User: The target is a Roadblock/LAMTOR2 domain-containing protein from Flavobacterium, and the binder is an antibody Fv.

Target: MLQQIIENTGIESALLFDANSNVIDSYNMDTPKRIAAMSNTIFEMCKGLTEDLKENNLNQIIIKGEALLIIGNKINNDKYLVSITKDITKLGLLLKVVDNLSNELI

Starting Fv: VH: QVQLVQSGAEVKKPGASVKVSCKASGYTFTSYAMHWVRQAPGQGLEWMGRIMPVKGTTKYAPRLQDRVTMTRDTSTSTVYMELSSLRSEDTAVYYCARYDDKEQTLDYWGQGTTVTVSS VL: DVVMTQSPLSLPVTLGQPASISCKSSQSLSPNGVYTGLNWFQQRPGQSPRRLIYEVSNRASGVPDRFSGSGSGTDFTLKISRVEAEDVGVYYCMQSVQLPFTFGQGTRLEIK

Modelled complex:
């Protein structure tokens, strides 16, 4: 399922998981349960930060490394999407792609 | 039903290369990574590496990284493992195994391919 | 690399009696406490390994309920409540928490 949605998007790896870190679907990942658990923790920490800054609606996180871009999207209260690409030069285009995918996954 | 059918036994001399095939059927080939595991005579199991079939990306065991190459042909649902610069200690049964990433386990295994390296 | 250590390496058992196999890892197989990446495989004489148990205690389809797995952290156990003749073979634990995936040395179960 996830493979079909992202196959033509330039996304290298993706992971769909719930709020308890259960893997719903994954694409091109060796240890998706580990990534789901780490991603949930990251989302909770980022939510705490944004709440301290008076924003109560954290929907997306972006992690940009030297050779890797990770985009995390909150689909709904029980569903999250993490998208990974090695093409860090096209962030704006990829954010658009990931936003469209997130709406398809609601 | 999931099946993984490997190529037949091989006898090679030291310094040669071997290419083992693994043909998958009974499932969507591109939805699952394929791993390779070998077993020397009377010994345990050693993970060699894996290939992700959509883009052909690979990860290899560090001990074998300079000698192993994995490829795939999505049109025939077949994965290949090539081991070069063969040594006598490479004598083993070589297995392909399908990886279920939701359970994080190797759920179906090929029948094994015996590779014998002798002078 | 995560080192997996099994004991015993040889396990002679009388038919109908229980068997217990230990697997210990050099580091926790439960990163973040959510998932435990410990698997068991059975290899009957002359056959390929087959999936037996995944995620510590979940039996694969077709595996008899006399097989059970337990454990946490770094210490895991495979139990066979009553050994049958078809259970002869070698049993391997494997961690799937991180690459490279690693196996225990194997435990050879034999009927004495």
């Amino acid at each position: 399922m996830l493979q079909q949605i992202i196959e033509n998007t330039g996304i290298e790896s993706a992971l769909l998981f719930d709020a308890n870190s259960n893997v719903i679907d994954s694409y091109n990942m060796d240890t998706p349960k580990r990534i789901a658990a780490m991603s949930n923790t990251i989302f909770e920490m980022c939510k705490g930060l944004t709440e301290d800054l008076k924003e109560n609606n954290l929907n997306q996180i972006i992690i940009k490394g030297e050779a890797l871009l990770i985009i995390g999207n909150k689909i709904n209260n029980d569903k999250y999407l993490v998208s990974i690409t090695k093409d860090i030069t096209k962030l704006g285009l990829l954010l658009k792609v990931v936003d469209n995918l997130s709406n398809e996954l609601i | 039903q999931v099946q993984l059918v490997q190529s037949g036994a091989e006898v090679k001399k030291p310094g040669a290369s071997v290419k083992v095939s693994c043909k998958a059927s009974g499932y969507t080939f591109t939805s699952y990574a394929m791993h390779w595991v070998r077993q020397a005579p009377g010994q345990g199991l050693e993970w060699m590496g894996r290939i992700m079939p959509v883009k052909g990306t690979t990860k290899y065991a560090p001990r074998l990284q300079d000698r192993v190459t994995m490829t795939r042909d999505t049109s025939t649902s077949t994965v290949y493992m090539e081991l070069s610069s063969l040594r006598s200690e490479d004598t083993a049964v070589y297995y392909c195994a399908r990886y279920d990433d939701k359970e994080q386990t190797l759920d179906y295994w090929g029948q094994g391919t015996t590779v014998t390296v002798s002078s | 690399d995560v080192v997996m250590t099994q004991s015993p390496l040889s396990l002679p058992v009388t038919l109908g009696q229980p068997a217990s196999i230990s697997c210990k890892s050099s580091q926790s197989l439960s990163p973040n406490g959510v998932y435990t990446g410990l698997n068991w495989f059975q290899q009957r004489p002359g056959q390929s390994p087959r999936r037996l148990i995944y995620e510590v205690s979940n039996r694969a389809s077709g595996v008899p309920d006399r097989f059970s797995g337990s454990g946490s952290g770094t210490d895991f156990t495979l139990k066979i409540s009553r050994v049958e003749a078809e259970d002869v073979g070698v049993y391997y634990c494997m961690q799937s928490v991180q690459l490279p995936f690693t196996f225990g040395q194997g435990t050879r179960l034999e009927i004495k």

Where is the site?

Advisor: It centres on a target strand (Ile24 to Tyr27), the following loop (Asn28 to Thr31) and a helical stretch from Pro32 to Glu44. Numbering is sequential along each chain, and binder residues are marked heavy or light. All structures and binding outcomes here are computed, not measured.

User: The first round is light Leu99Phe in CDR-L3, where leucine rests against target Asp30. What is the predicted effect on binding?

Advisor: Decline, and a large one. No reliable pose emerges, so the new contacts are unknown. The ring may be too bulky for the space beside the target loop.

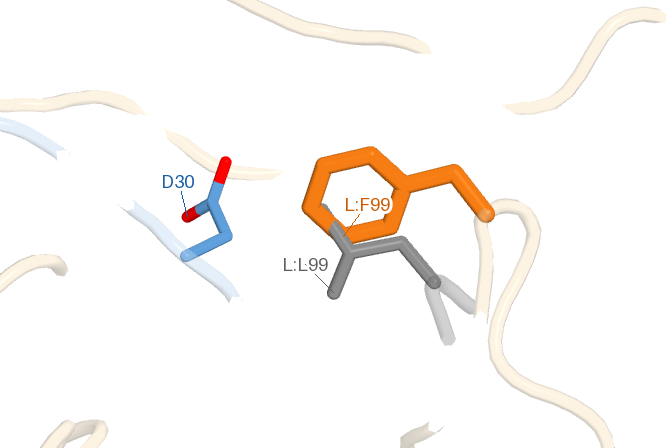
Light Leu99Phe beside target Asp30, with the old side chain gray, the new one orange and the target blue. The close-ups each come from a single predicted structure, whose polar contacts are dashed; the text counts only contacts that most of the models share.

User: Next come heavy Arg50Lys and heavy Val54Gln together in CDR-H2. The arginine forms a salt bridge with target Asp30, and the valine touches target Tyr27. Does this variant hold on more tightly?

Advisor: Seemingly not; its predicted grip loosens, and its placement is uncertain. Lysine keeps the charge but may lack the reach and hydrogen-bonding geometry of arginine, though neither edit can be blamed alone.

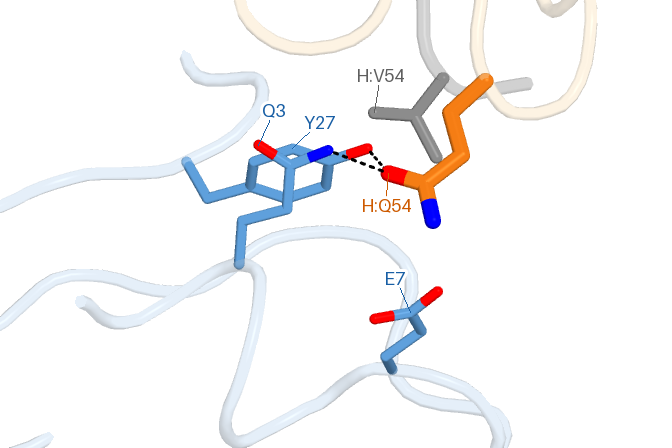
Heavy Val54Gln with target Gln3, Glu7 and Tyr27.

User: Would light Leu99Tyr, replacing that same leucine against target Asp30, hurt the grip?

Advisor: Yes, it is predicted to weaken binding greatly, again without a dependable pose. Two aromatic rings faring alike suggests a problem of size or shape that a hydroxyl cannot offset.

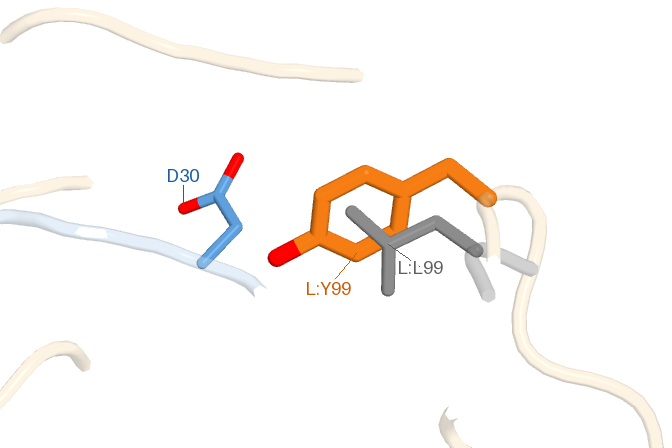
Light Leu99Tyr with target Asp30.

User: Heavy Val54Glu changes only the valine touching target Tyr27. Which way does binding move?

Advisor: In no clear direction, by prediction. Glutamate lies against target Gln3 and Tyr27 and hydrogen-bonds to the latter, but repulsion from nearby target Glu7 may cancel the gain. This tolerance hints that heavy Arg50Lys is the costlier half of the earlier pair.

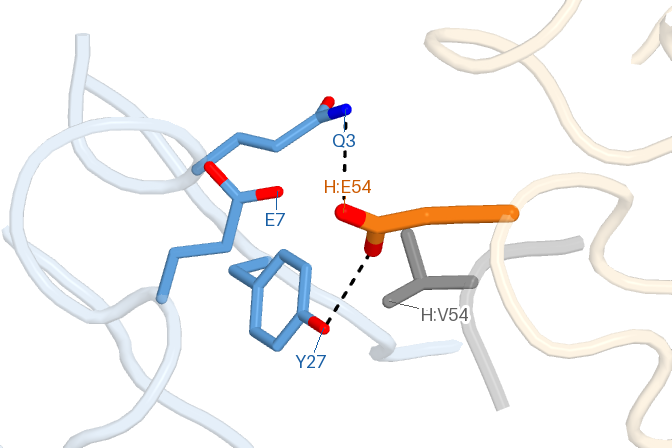
Heavy Val54Glu with target Gln3, Glu7 and Tyr27.

User: Heavy Ser31Gly removes a CDR-H1 side chain that only grazes target Gln3. Is binding tightened or loosened?

Advisor: Seemingly neither, as modelled. Glycine also just brushes that residue, so the side chain probably contributes little. Elsewhere, light Pro31 meets target Arg34, while light Val34 leaves target Ser21. The start remains the reference.

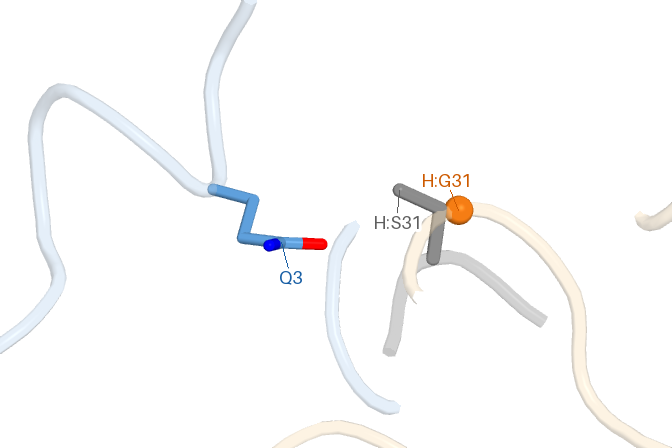
Heavy Ser31Gly with target Gln3.

User: This round pairs heavy Met52Phe in CDR-H2 with light Val34Lys in CDR-L1. The methionine spans target Asn28, Met29 and Asp30; the valine touches target Ser21 and Ala37. Would swapping the reference for this variant improve our hit?

Advisor: Yes, a predicted improvement, and both edits enter the reference. Phenylalanine covers the same three loop residues, while lysine keeps only target Ala37. Heavy Thr57 gains a hydrogen bond to target Asn28, and light Pro31 settles against target Arg34. A rigid ring may fit the loop better than flexible methionine, but the credit cannot be divided between the edits.

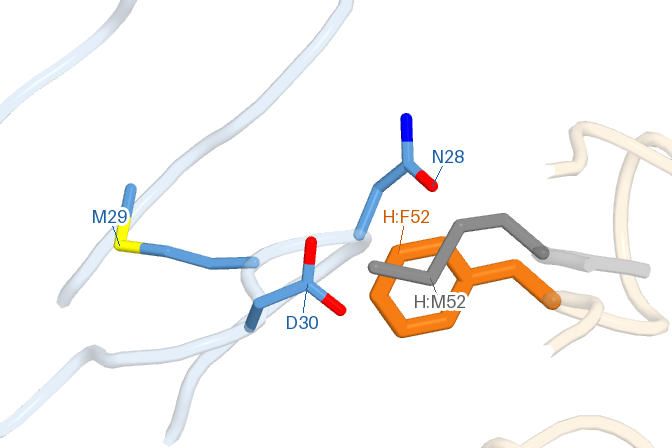
Heavy Met52Phe with target Asn28, Met29 and Asp30.

User: Heavy Thr28Asn alters a CDR-H1 residue with no lasting target contact. What is the expected binding consequence?

Advisor: None. Asparagine finds no steady partner either, probably because this position lies outside the working interface.

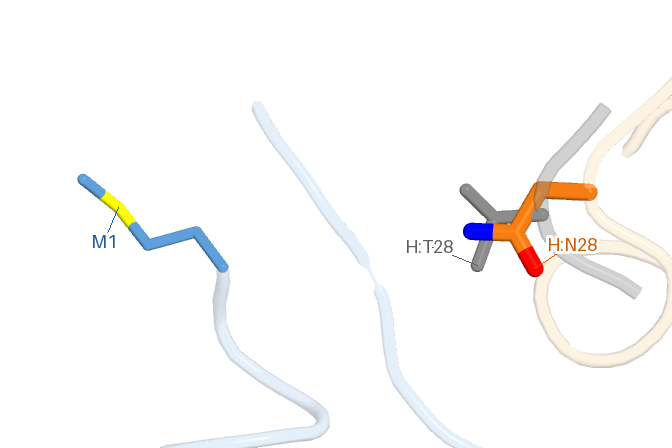
Heavy Thr28Asn with target Met1.

User: Heavy Gln104Trp is in CDR-H3. The glutamine lies along target Thr31, Pro32 and Lys33, hydrogen-bonding to that lysine's backbone. Does tryptophan hold on more tightly?

Advisor: Seemingly not; the computed grip loosens sharply, and no trustworthy pose remains. Tryptophan probably crowds the start of the helix and cannot reproduce the slender amide's hydrogen bond.

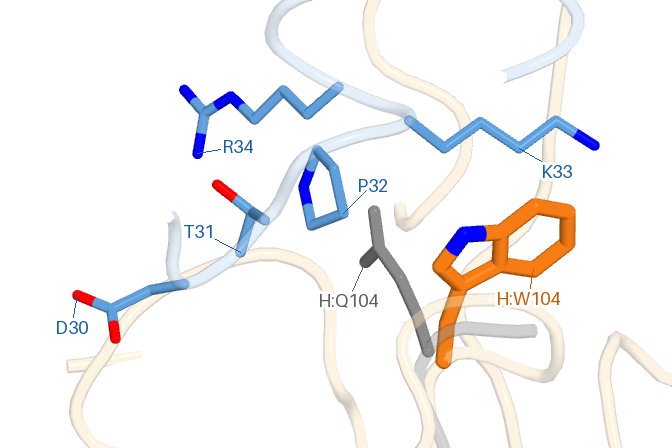
Heavy Gln104Trp with target Asp30 through Arg34.

User: Light Tyr35Gln replaces a CDR-L1 ring resting on target Lys33. Would that hurt the grip?

Advisor: No, binding is expected to hold steady. Glutamine still touches that lysine, so the ring seems dispensable. Heavy Phe52 loses target Asp30, and hydrogen bonds from heavy Thr57 to target Asn28 and from the heavy Lys102 backbone to target Lys33 disappear. The contacts don't explain why these losses cost so little. The reference stays.

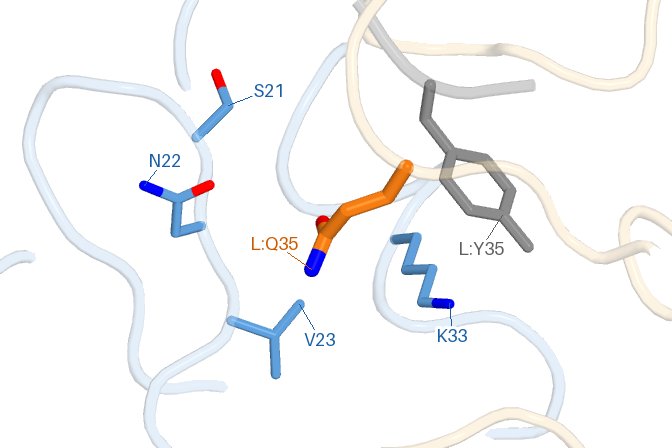
Light Tyr35Gln with target Ser21, Asn22, Val23 and Lys33.

User: Heavy Phe52Val shrinks the residue spanning target Asn28, Met29 and Asp30. In which direction does binding go?

Advisor: Downward: predicted binding deteriorates. Valine reaches only target Asn28, and heavy Thr57 loses its hydrogen bond there. Being hydrophobic is apparently not enough without the length to cover the loop.

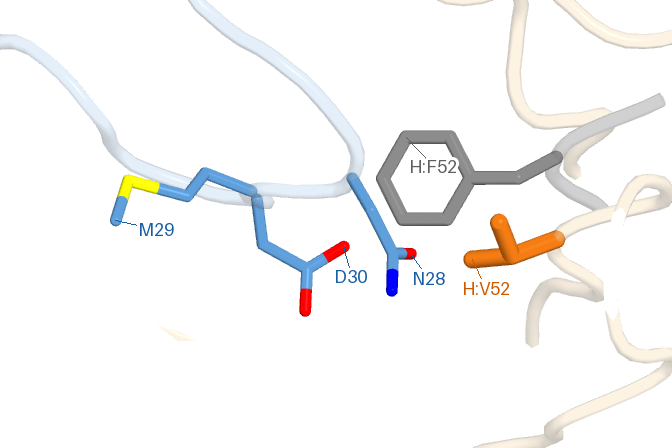
Heavy Phe52Val with target Asn28, Met29 and Asp30.

User: Heavy Asp101Val replaces a CDR-H3 aspartate that hydrogen-bonds to target Ser26, touches target Pro32 and sits near the like charge of target Asp25. Is binding tightened or loosened?

Advisor: Greatly loosened, by the look of the prediction, with no settled pose to inspect. Valine's side chain cannot hydrogen-bond, which suggests that the bond to the strand matters more than relief from charge repulsion.

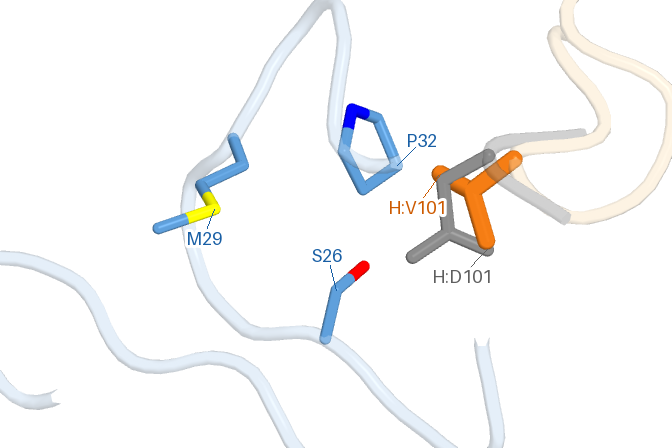
Heavy Asp101Val with target Ser26, Met29 and Pro32.

User: Heavy Phe52Glu puts an acid in place of the ring across target Asn28 to Asp30. Would that swap improve on the reference?

Advisor: No, a predicted setback. Like valine, glutamate touches only target Asn28, although heavy Lys55 gains a hydrogen bond to the backbone of target Ile11. Lost loop coverage probably explains both results, and a negative charge near target Asp30 may add to the cost.

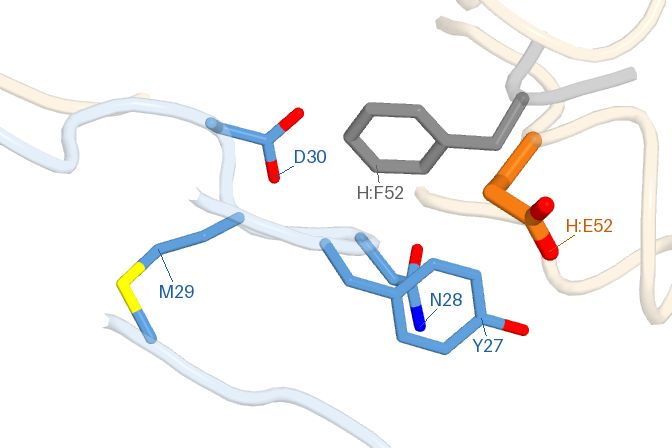
Heavy Phe52Glu with target Tyr27 through Asp30.

User: Light Gln98Gly removes a CDR-L3 side chain that skims target Thr31 and Arg34. A verdict on the predicted change in binding?

Advisor: None. Glycine still brushes target Thr31, and the faint contact with target Arg34 seems expendable. The reference keeps glutamine.

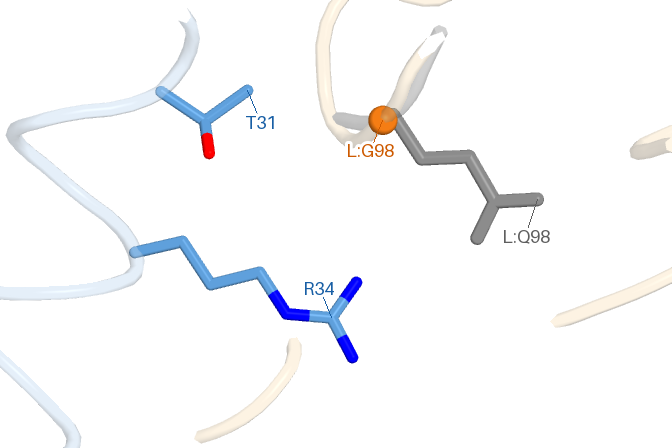
Light Gln98Gly with target Thr31 and Arg34.

User: Heavy Tyr99Phe is in CDR-H3, where tyrosine leans on target Asp30 and hydrogen-bonds to its backbone. Does this variant hold on more tightly?

Advisor: Seemingly yes, as modelled, and it becomes the reference. The hydrogen bond goes, but the ring now touches target Pro32 as well as Asp30. Heavy Asp101 adds packing against target Ser26 and a hydrogen bond to its backbone, while heavy Lys102 loses its backbone bond to target Lys33. Dropping the hydroxyl may let CDR-H3 seat more snugly; a hydrogen bond does not always repay the cost of taking a polar group out of water.

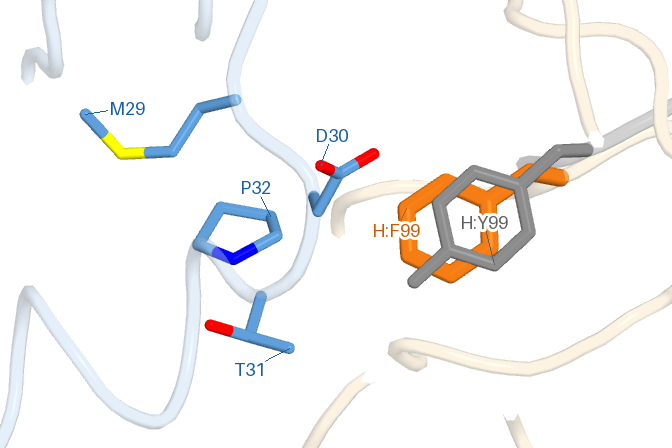
Heavy Tyr99Phe with target Met29 through Pro32.

User: Light Pro31Val replaces a CDR-L1 proline lying against target Arg34. Would it hurt the grip?

Advisor: No, it is predicted to improve it, and the edit joins the reference. Valine touches both target Arg34 and Ala37. Light Asn32 now reaches target Thr41, and light Lys34 reaches target Asn40 and Thr41. In exchange, heavy Gln104 leaves target Pro32, light Asn32 leaves target Met38, and light Tyr35 leaves target Arg34. Without proline's backbone constraint, CDR-L1 may settle farther along the helix.

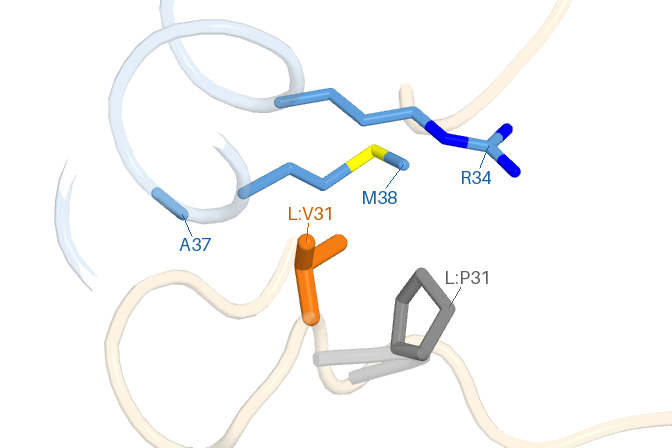
Light Pro31Val with target Arg34, Ala37 and Met38, the old binder overlaid on the new pose.

User: Which design is best overall?

Advisor: The one carrying heavy Met52Phe, heavy Tyr99Phe, light Pro31Val and light Val34Lys. Its predicted binding is far better than the start's, and its interface is modelled with confidence.

Final Fv: VH: QVQLVQSGAEVKKPGASVKVSCKASGYTFTSYAMHWVRQAPGQGLEWMGRIFPVKGTTKYAPRLQDRVTMTRDTSTSTVYMELSSLRSEDTAVYYCARFDDKEQTLDYWGQGTTVTVSS VL: DVVMTQSPLSLPVTLGQPASISCKSSQSLSVNGKYTGLNWFQQRPGQSPRRLIYEVSNRASGVPDRFSGSGSGTDFTLKISRVEAEDVGVYYCMQSVQLPFTFGQGTRLEIK

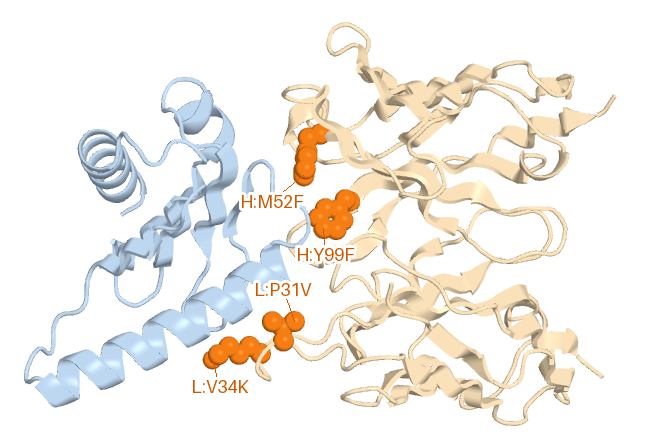
The whole final complex, target pale blue and binder pale orange, with side chains that differ from the start as orange spheres.

User: What does this target want from a binder?

Advisor: Around the target loop and Pro32, the predictions favor broad nonpolar side chains, namely heavy Phe52 and heavy Phe99. Target Asp30 is met by a salt bridge from heavy Arg50 and by aliphatic light Leu99. Hydrogen bonds flank this patch, from heavy Asp101 to target Ser26 and from heavy Gln104 to the backbone of target Lys33 and Arg34.

Along the helix, they favor valine over proline at light 31. The best model also pairs light Glu55 with target Lys33 and light Lys34 with target Glu44, though neither salt bridge is tested alone. Heavy 28, 31 and 54 and light 35 and 98 tolerate the single edits tried.

The predictions argue against aromatic rings at light 99, short or acidic side chains at heavy 52, and trading the polar groups of heavy Asp101 or heavy Gln104 for hydrophobic ones.